Student: The target is plasmid stabilization protein: MFKIFWLESAVDDLARLKAFLEKASPKAASIAAKLIKNATNKLQEFPLIGQDVEGLEDFYDIFIEFGASGYHLRYRVFNQKIYIIHIKHARELSFK

The starting nanobody is: EVQVVESGGGLVQPGGSLRLSCAASGFTPSMRLTHMAWYRQAPGNQHERVAIILASGSTNYPDSVKGRFTISRDNAKNTGYLQMNSLKSEDTAVYYCARKVIDRARGKSYLYWGQGTQVTVSS

Co-folded model of the target and the binder:
Amino acid sequence: MFKIFWLESAVDDLARLKAFLEKASPKAASIAAKLIKNATNKLQEFPLIGQDVEGLEDFYDIFIEFGASGYHLRYRVFNQKIYIIHIKHARELSFK
Amino acid sequence: EVQVVESGGGLVQPGGSLRLSCAASGFTPSMRLTHMAWYRQAPGNQHERVAIILASGSTNYPDSVKGRFTISRDNAKNTGYLQMNSLKSEDTAVYYCARKVIDRARGKSYLYWGQGTQVTVSS
């Protein structure tokens, strides 16, 4: 099983995204965080489901549905490990 | 259209060996095979990944098969393999090959699955 590591950038992203949703709905924020965590756990078994990132070897993107939109999550598969790199809402213009 | 076909399954005694093949075809000039994985599923169970090989050549195996199974590929033939040694009754399952394809013309990558090949380990 691949071991998952969250980079500081991804931890910060999750906190920012939760804080944004909490303004409107603490319940929605909790659900979104759980969906993101569950999606990362699925990568341990299915690491190849992400879209390869142009110009970045071993980096992948997945989309996590939430309501009418969702989250883009970037991860890396390297040396028996999965690194969670960045998370953004689909309506954000770029990764932070 | 990209197609992935497994072969080499069958009935084997405990302690025996089998070599599974995973042939991929139907590529356009803009497509490249990269990563490959083997999964298995026994009735009533979830899929289990038993081997993965990345484009870099790096491999990973779960403890249940480490040391007994070996994933490999022949890029010239667009074919991958799973060598299964020291087979046990718990290895009885349908084995599926998943092939990752990058399509540079579309700027996307796709994961293609075969329909599976049965491996039965029985005395």
């Amino acid at each position: 099983m691949f071991k998952i590591f969250w980079l500081e950038s991804a931890v910060d992203d999750l906190a920012r995204l939760k804080a944004f949703l909490e303004k409107a709905s603490p319940k929605a924020a909790s659900i979104a965080a759980k969906l993101i965590k569950n999606a990362t756990n699925k990568l341990q078994e299915f690491p190849l489901i992400g879209q390869d990132v142009e110009g970045l070897e071993d980096f992948y993107d997945i989309f996590i549905e939430f309501g009418a939109s969702g989250y883009h999550l970037r991860y890396r598969v390297f040396n028996q490990k999965i690194y969670i790199i960045h998370i953004k809402h689909a309506r954000e213009l770029s990764f932070k | 259209e990209v197609q992935v076909v497994e072969s080499g399954g069958g009935l084997v005694q405990p302690g025996g060996s089998l070599r599974l093949s995973c042939a991929a075809s139907g590529f356009t000039p803009s497509m490249r095979l990269t990563h490959m994985a083997w999964y298995r599923q026994a009735p009533g169970n979830q899929h289990e990944r038993v081997a993965i090989i990345l484009a870099s050549g790096s491999t990973n195996y779960p403890d249940s098969v480490k040391g007994r199974f070996t994933i490999s590929r022949d890029n010239a033939k667009n074919t991958g393999y799973l060598q299964m040694n020291s087979l046990k009754s718990e290895d009885t399952a349908v084995y599926y090959c998943a092939r990752k394809v990058i399509d540079r013309a579309r700027g996307k990558s796709y994961l293609y699955w075969g329909q599976g090949t049965q491996v039965t380990v029985s005395s």

Tutor: All structures and binding effects here are computed predictions, not measurements.

Student: Numbering each chain sequentially, round one swaps Ile52Phe and Ile102Ser into the binder. Ile52 in CDR2 touches target Phe2 and Leu48; Ile102 in CDR3 touches target Asp52. Does binding change at all?

Tutor: Yes, it is predicted to weaken, so the parent sequence stays. No reliable pose emerges, but phenylalanine may crowd its neighbours, or serine may offer too little surface.

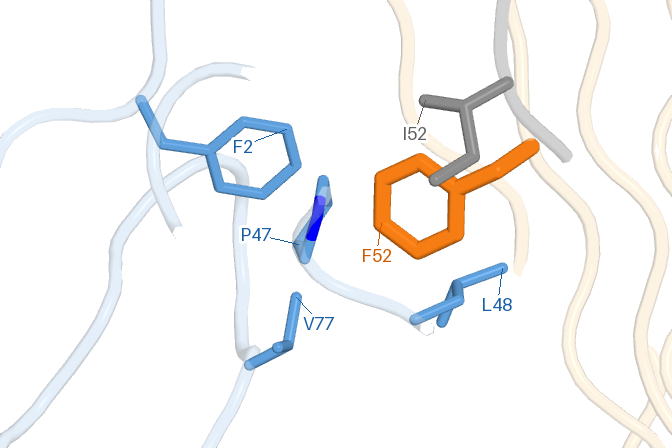
Ile52Phe near target Phe2 and Leu48, with the old side chain gray, the new orange and target residues blue. The close-ups each come from a single predicted structure, whose polar contacts are dashed; only those that persist from model to model count as bonds in the text.

Student: Next come Asn60Gln in CDR2 and Ser109Lys in CDR3. Asn60 touches target Phe2 and hydrogen-bonds to target Gln80; Ser109 hydrogen-bonds to target Gln51 and Asp52. Which binds tighter, variant or parent?

Tutor: The parent, by prediction. Longer side chains may overshoot those hydrogen-bond partners.

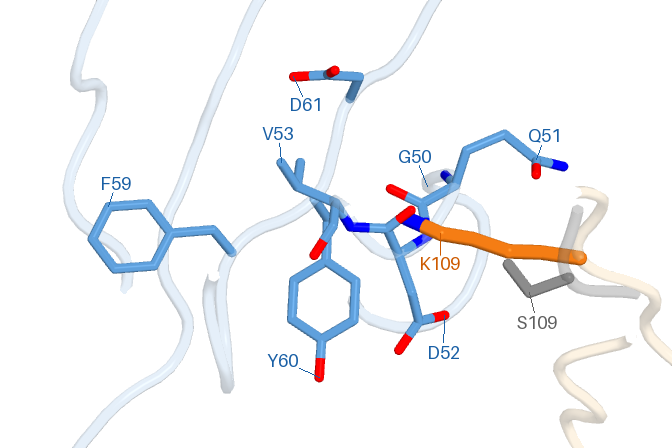
Ser109Lys overlaid on the parent pose, near target Gln51 and Asp52.

Student: Met36 in CDR1 only grazes target Leu48. Does Met36Pro with Ser109Val make a stronger partner?

Tutor: No, a weaker one is expected. Proline could distort the backbone, and valine lacks serine's hydrogen-bonding hydroxyl.

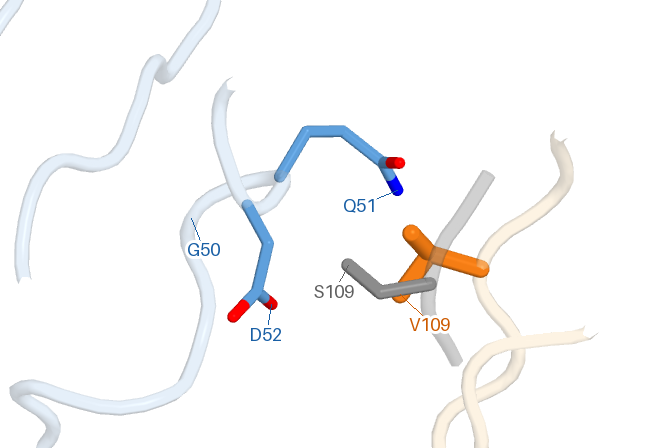
Ser109Val overlaid on the parent pose, beside target Gln51 and Asp52.

Student: Lys108 in CDR3 brushes target Gln51. Is Lys108Tyr with Ser109Tyr an upgrade?

Tutor: No, a predicted downgrade. Two bulky rings may fit poorly against this polar target loop.

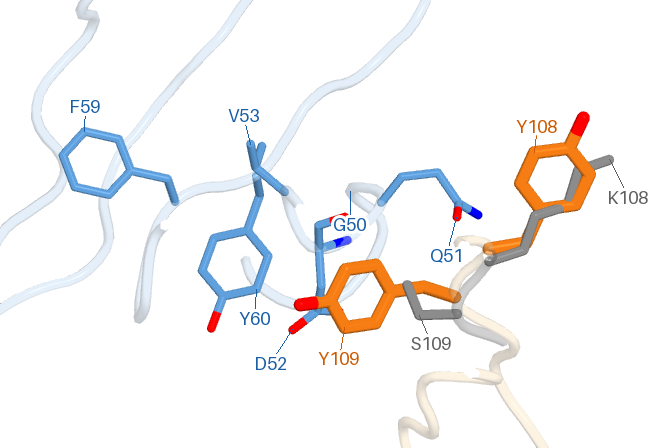
Lys108Tyr and Ser109Tyr on the parent pose, near target Gln51 and Asp52.

Student: Ile102Asn and Ser109Lys replace two residues resting against target Asp52. Is complex formation favoured or disfavoured?

Tutor: Disfavoured, in the model. Lysine could pair with aspartate in principle, but perhaps not from this position.

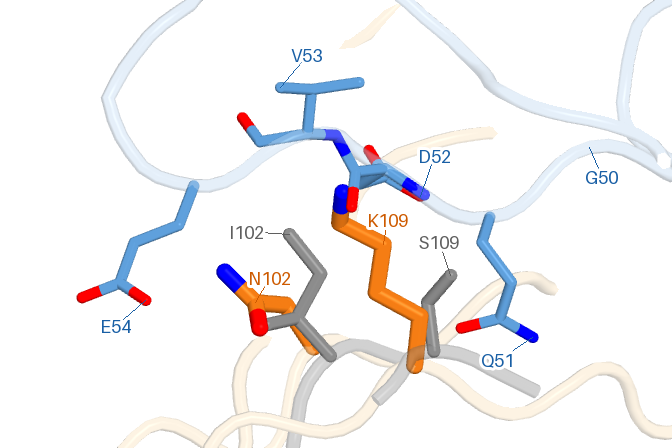
Ile102Asn and Ser109Lys on the parent pose, near target Asp52.

Student: Ala37 in CDR1 skims target Leu48, as Lys108 does target Gln51. True or false: Ala37Val with Lys108Glu changes binding very little.

Tutor: False; predicted binding deteriorates. Such faint contacts explain little, though glutamate might repel target Asp52.

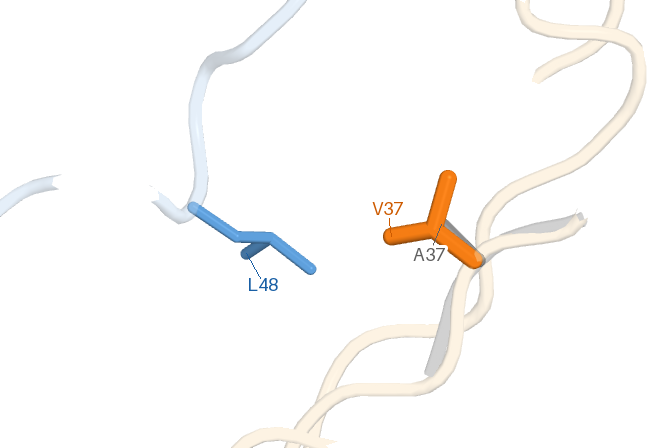
Ala37Val on the parent pose, beside target Leu48.

Student: Ser58 in CDR2 hardly reaches target Gln80, while Leu111 in CDR3 leans on target Leu48. Does Ser58Gly with Leu111Ile do anything?

Tutor: Yes, it weakens computed binding. Glycine may loosen the loop, or isoleucine's branching near the backbone may fit less well.

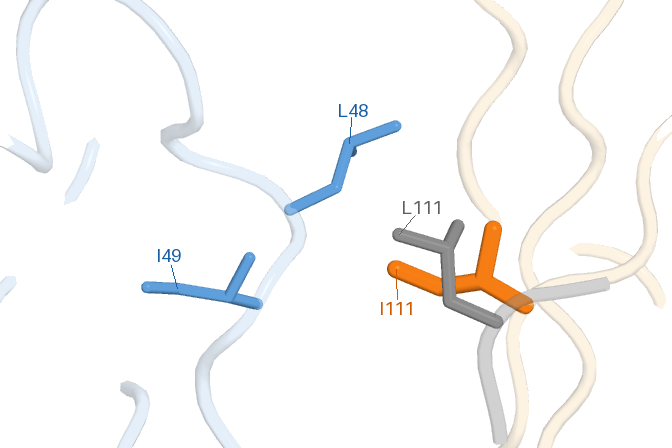
Leu111Ile beside target Leu48 and Ile49.

Student: His35 in CDR1 touches target Leu48 and hydrogen-bonds to target Tyr60. Lys100 in CDR3 forms a salt bridge with target Asp52 and bonds to the target backbone at Leu48 and Gly50. Which binds tighter, the parent or His35Val with Lys100Met?

Tutor: The parent is predicted to. Methionine cannot make lysine's polar contacts, a plausible cost, though valine may contribute.

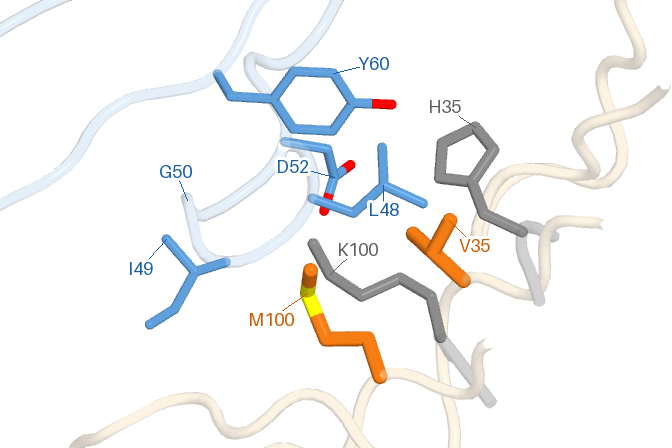
His35Val and Lys100Met near target Leu48, Asp52 and Tyr60.

Student: Back beside target Gln51, does Lys108Arg with Ser109Arg give a stronger partner?

Tutor: No, a weaker one, as modelled. Extra positive charge apparently cannot replace serine's close hydrogen bonds.

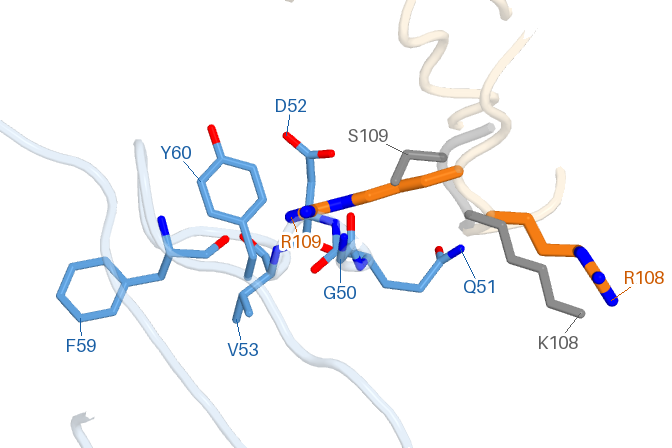
Lys108Arg and Ser109Arg on the parent pose, near target Gln51 and Asp52.

Student: Ile52Val trims a side chain touching target Phe2, and Ser109Gly removes one bonded to target Asp52. An upgrade?

Tutor: No, a predicted downgrade, perhaps from reduced packing or the missing hydroxyl. The starting design remains the parent sequence.

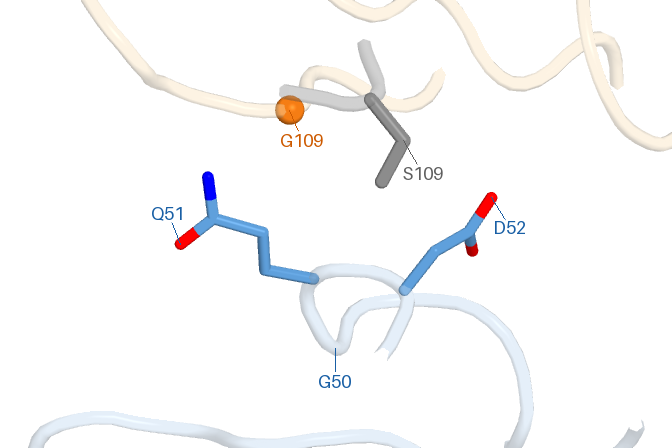
Ser109Gly beside target Gly50, Gln51 and Asp52.

Student: Ala37 only skims target Leu48, and Asp103 in CDR3 has no lasting contact. Do Ala37Trp and Asp103Asn favour or disfavour the complex?

Tutor: They favour it in the prediction, and both enter the parent sequence. Trp37 lies against target Phe46 and Leu48. Binder Arg49, Ile52 and Leu54 gain contacts with target Phe46, Pro47 and Phe2, respectively, while some others go, including binder Tyr39's bond to the target Glu45 backbone. Covering hydrophobic surface may help, but so may removing a negative charge near an acidic target loop.

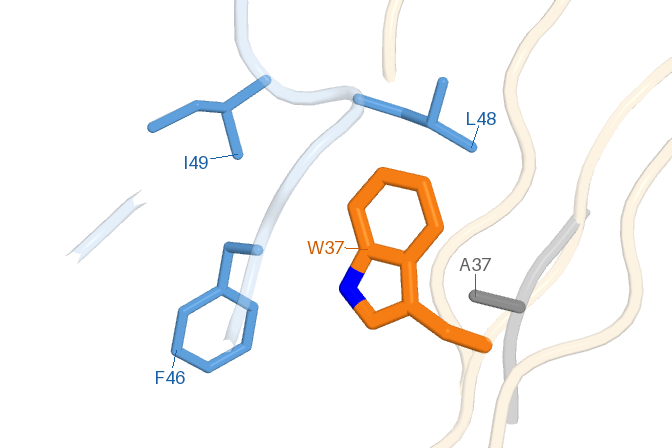
Ala37Trp beside target Phe46, Leu48 and Ile49.

Student: In CDR1, Ser30 makes no steady contact, and His35 still touches target Leu48. True or false: Ser30Gly with His35Gly changes little.

Tutor: False; modelled binding deteriorates, with no dependable pose. Two glycines might make this loop too flexible.

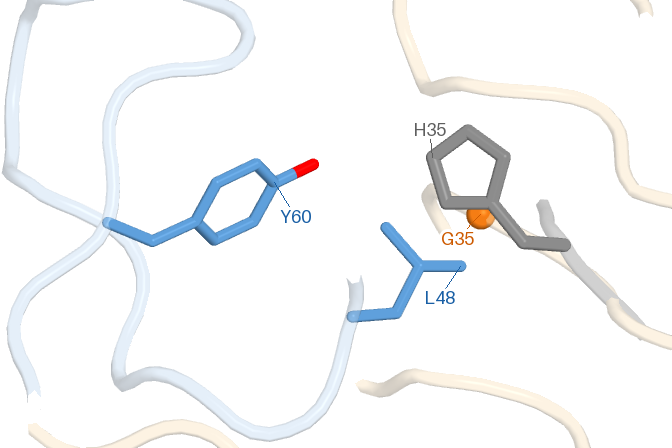
His35Gly near target Leu48 and Tyr60.

Student: Trp37 covers target Phe46 and Leu48, while Leu111 now just brushes target Leu48 and Ile49. Does Trp37Met with Leu111Val affect binding?

Tutor: Yes, it is predicted to weaken greatly. Shrinking both may leave that hydrophobic patch poorly fitted, though the new contacts are uncertain.

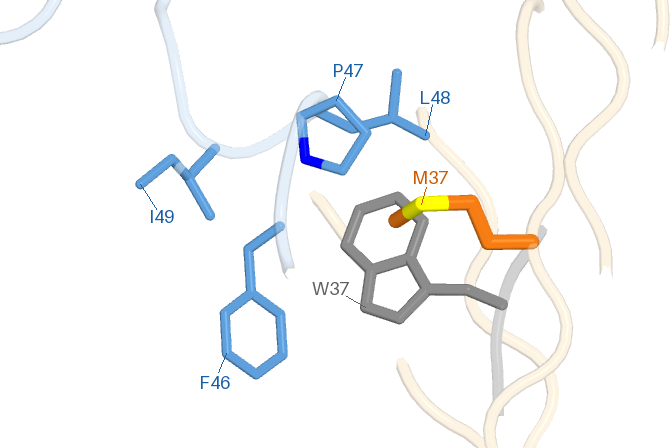
Trp37Met near target Phe46 and Leu48.

Student: Leu54Phe alters a CDR2 contact with target Phe2, and Leu111Lys that light touch on target Leu48 and Ile49. Does this pair or the parent bind tighter?

Tutor: The parent, by a wide predicted margin. A charge beside hydrophobic residues could be costly, as could the larger ring.

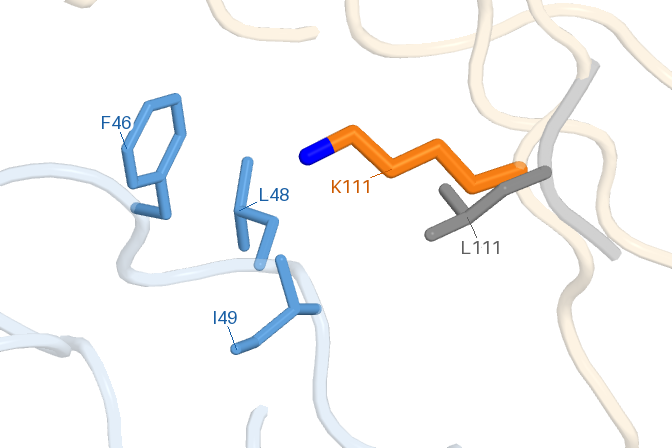
Leu111Lys on the parent pose, near target Leu48 and Ile49.

Student: His35Gly and Trp37Ala strip back two side chains lying on target Leu48. Does the target get a stronger partner?

Tutor: Yes, a far stronger one by prediction, and this becomes the parent sequence. Both new residues merely graze target Leu48. Binder Tyr39 regains its bond to the target Glu45 backbone, and binder Arg49 shifts from target Phe46 back to Phe2. Less bulk may let the binder settle better, though the contacts hardly explain so large a gain. His35Gly lost alongside Ser30Gly with Trp37 present, so context seems to matter.

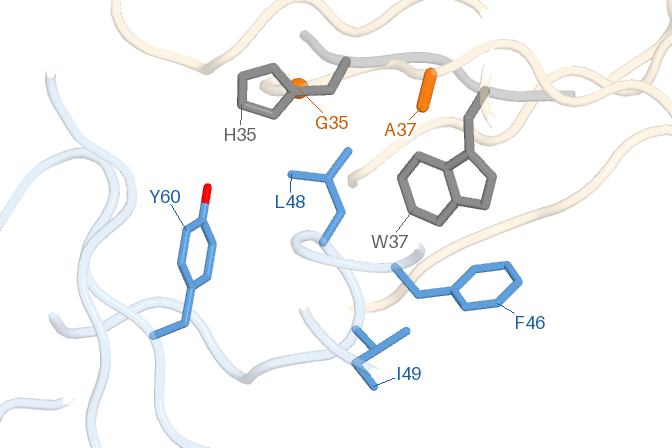
His35Gly and Trp37Ala near target Phe46, Leu48 and Tyr60.

Student: Asn60 still hydrogen-bonds to target Gln80, and Ser109 to target Gln51 and Asp52. Is Asn60Ser with Ser109Thr an upgrade?

Tutor: No, a large predicted downgrade. Both keep their packing, but Ser60 loses the bond to target Gln80, and Thr109 the bond to the target Asp52 side chain. Backbone bonds from binder Ala55 and Thr59 to target Asp58 and Gln80 also go. Those losses probably outweigh binder Lys100's added packing against target Leu48 and Tyr60.

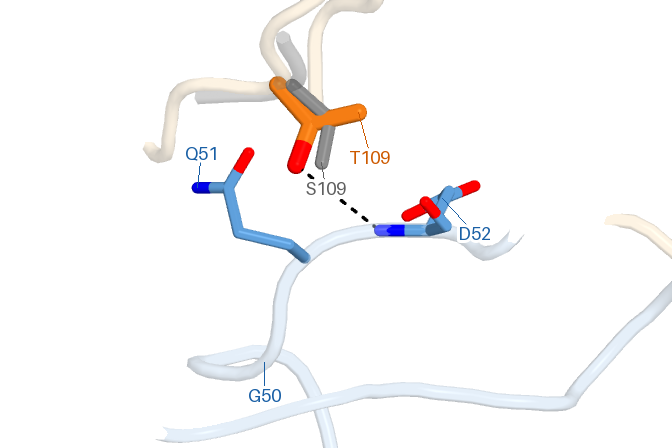
Ser109Thr beside target Gly50, Gln51 and Asp52.

Student: Which design is best overall?

Tutor: The one from round fifteen, predicted to bind far better than the start. With position 37 back to alanine, it carries only His35Gly and Asp103Asn: EVQVVESGGGLVQPGGSLRLSCAASGFTPSMRLTGMAWYRQAPGNQHERVAIILASGSTNYPDSVKGRFTISRDNAKNTGYLQMNSLKSEDTAVYYCARKVINRARGKSYLYWGQGTQVTVSS

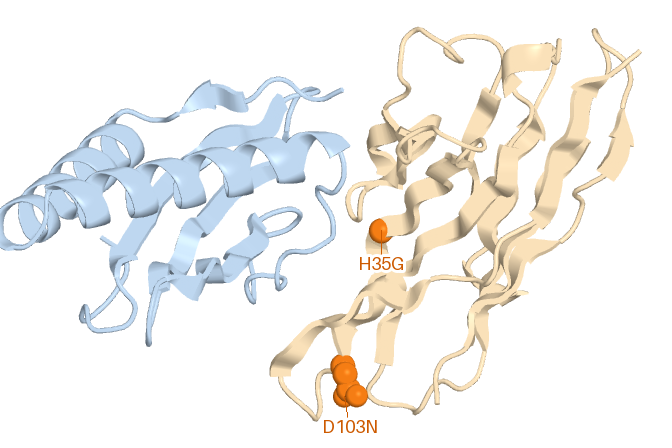
The final complex, target pale blue and binder pale orange, with side chains differing from the start as orange spheres.

Student: What does this target want from a binder?

Tutor: The predictions favour hydrophobic cover for target Phe2 and the loop from Phe46 to Ile49, supplied by binder Ile52, Leu111 and the framework aromatics Tyr39 and Trp113. Framework Tyr39 and Arg49 add hydrogen bonds to the target backbone around Glu45.

Around target Asp52, they favour a positive Lys100, a nonpolar Ile102 and a small, hydroxyl-bearing Ser109 in the binder. In CDR2, Asn60's amide and Thr59's backbone bond to target Gln80, while Ala55 and Ser56 bond to target Asp58.

They also favour small residues at binder positions 35 and 37 together with neutral Asn103. They disfavour every tested variant that replaces binder Ile52, Asn60, Lys100, Ile102, Ser109 or Leu111, even with a similar side chain. Since the swaps all come in pairs, each single position's preference remains an inference.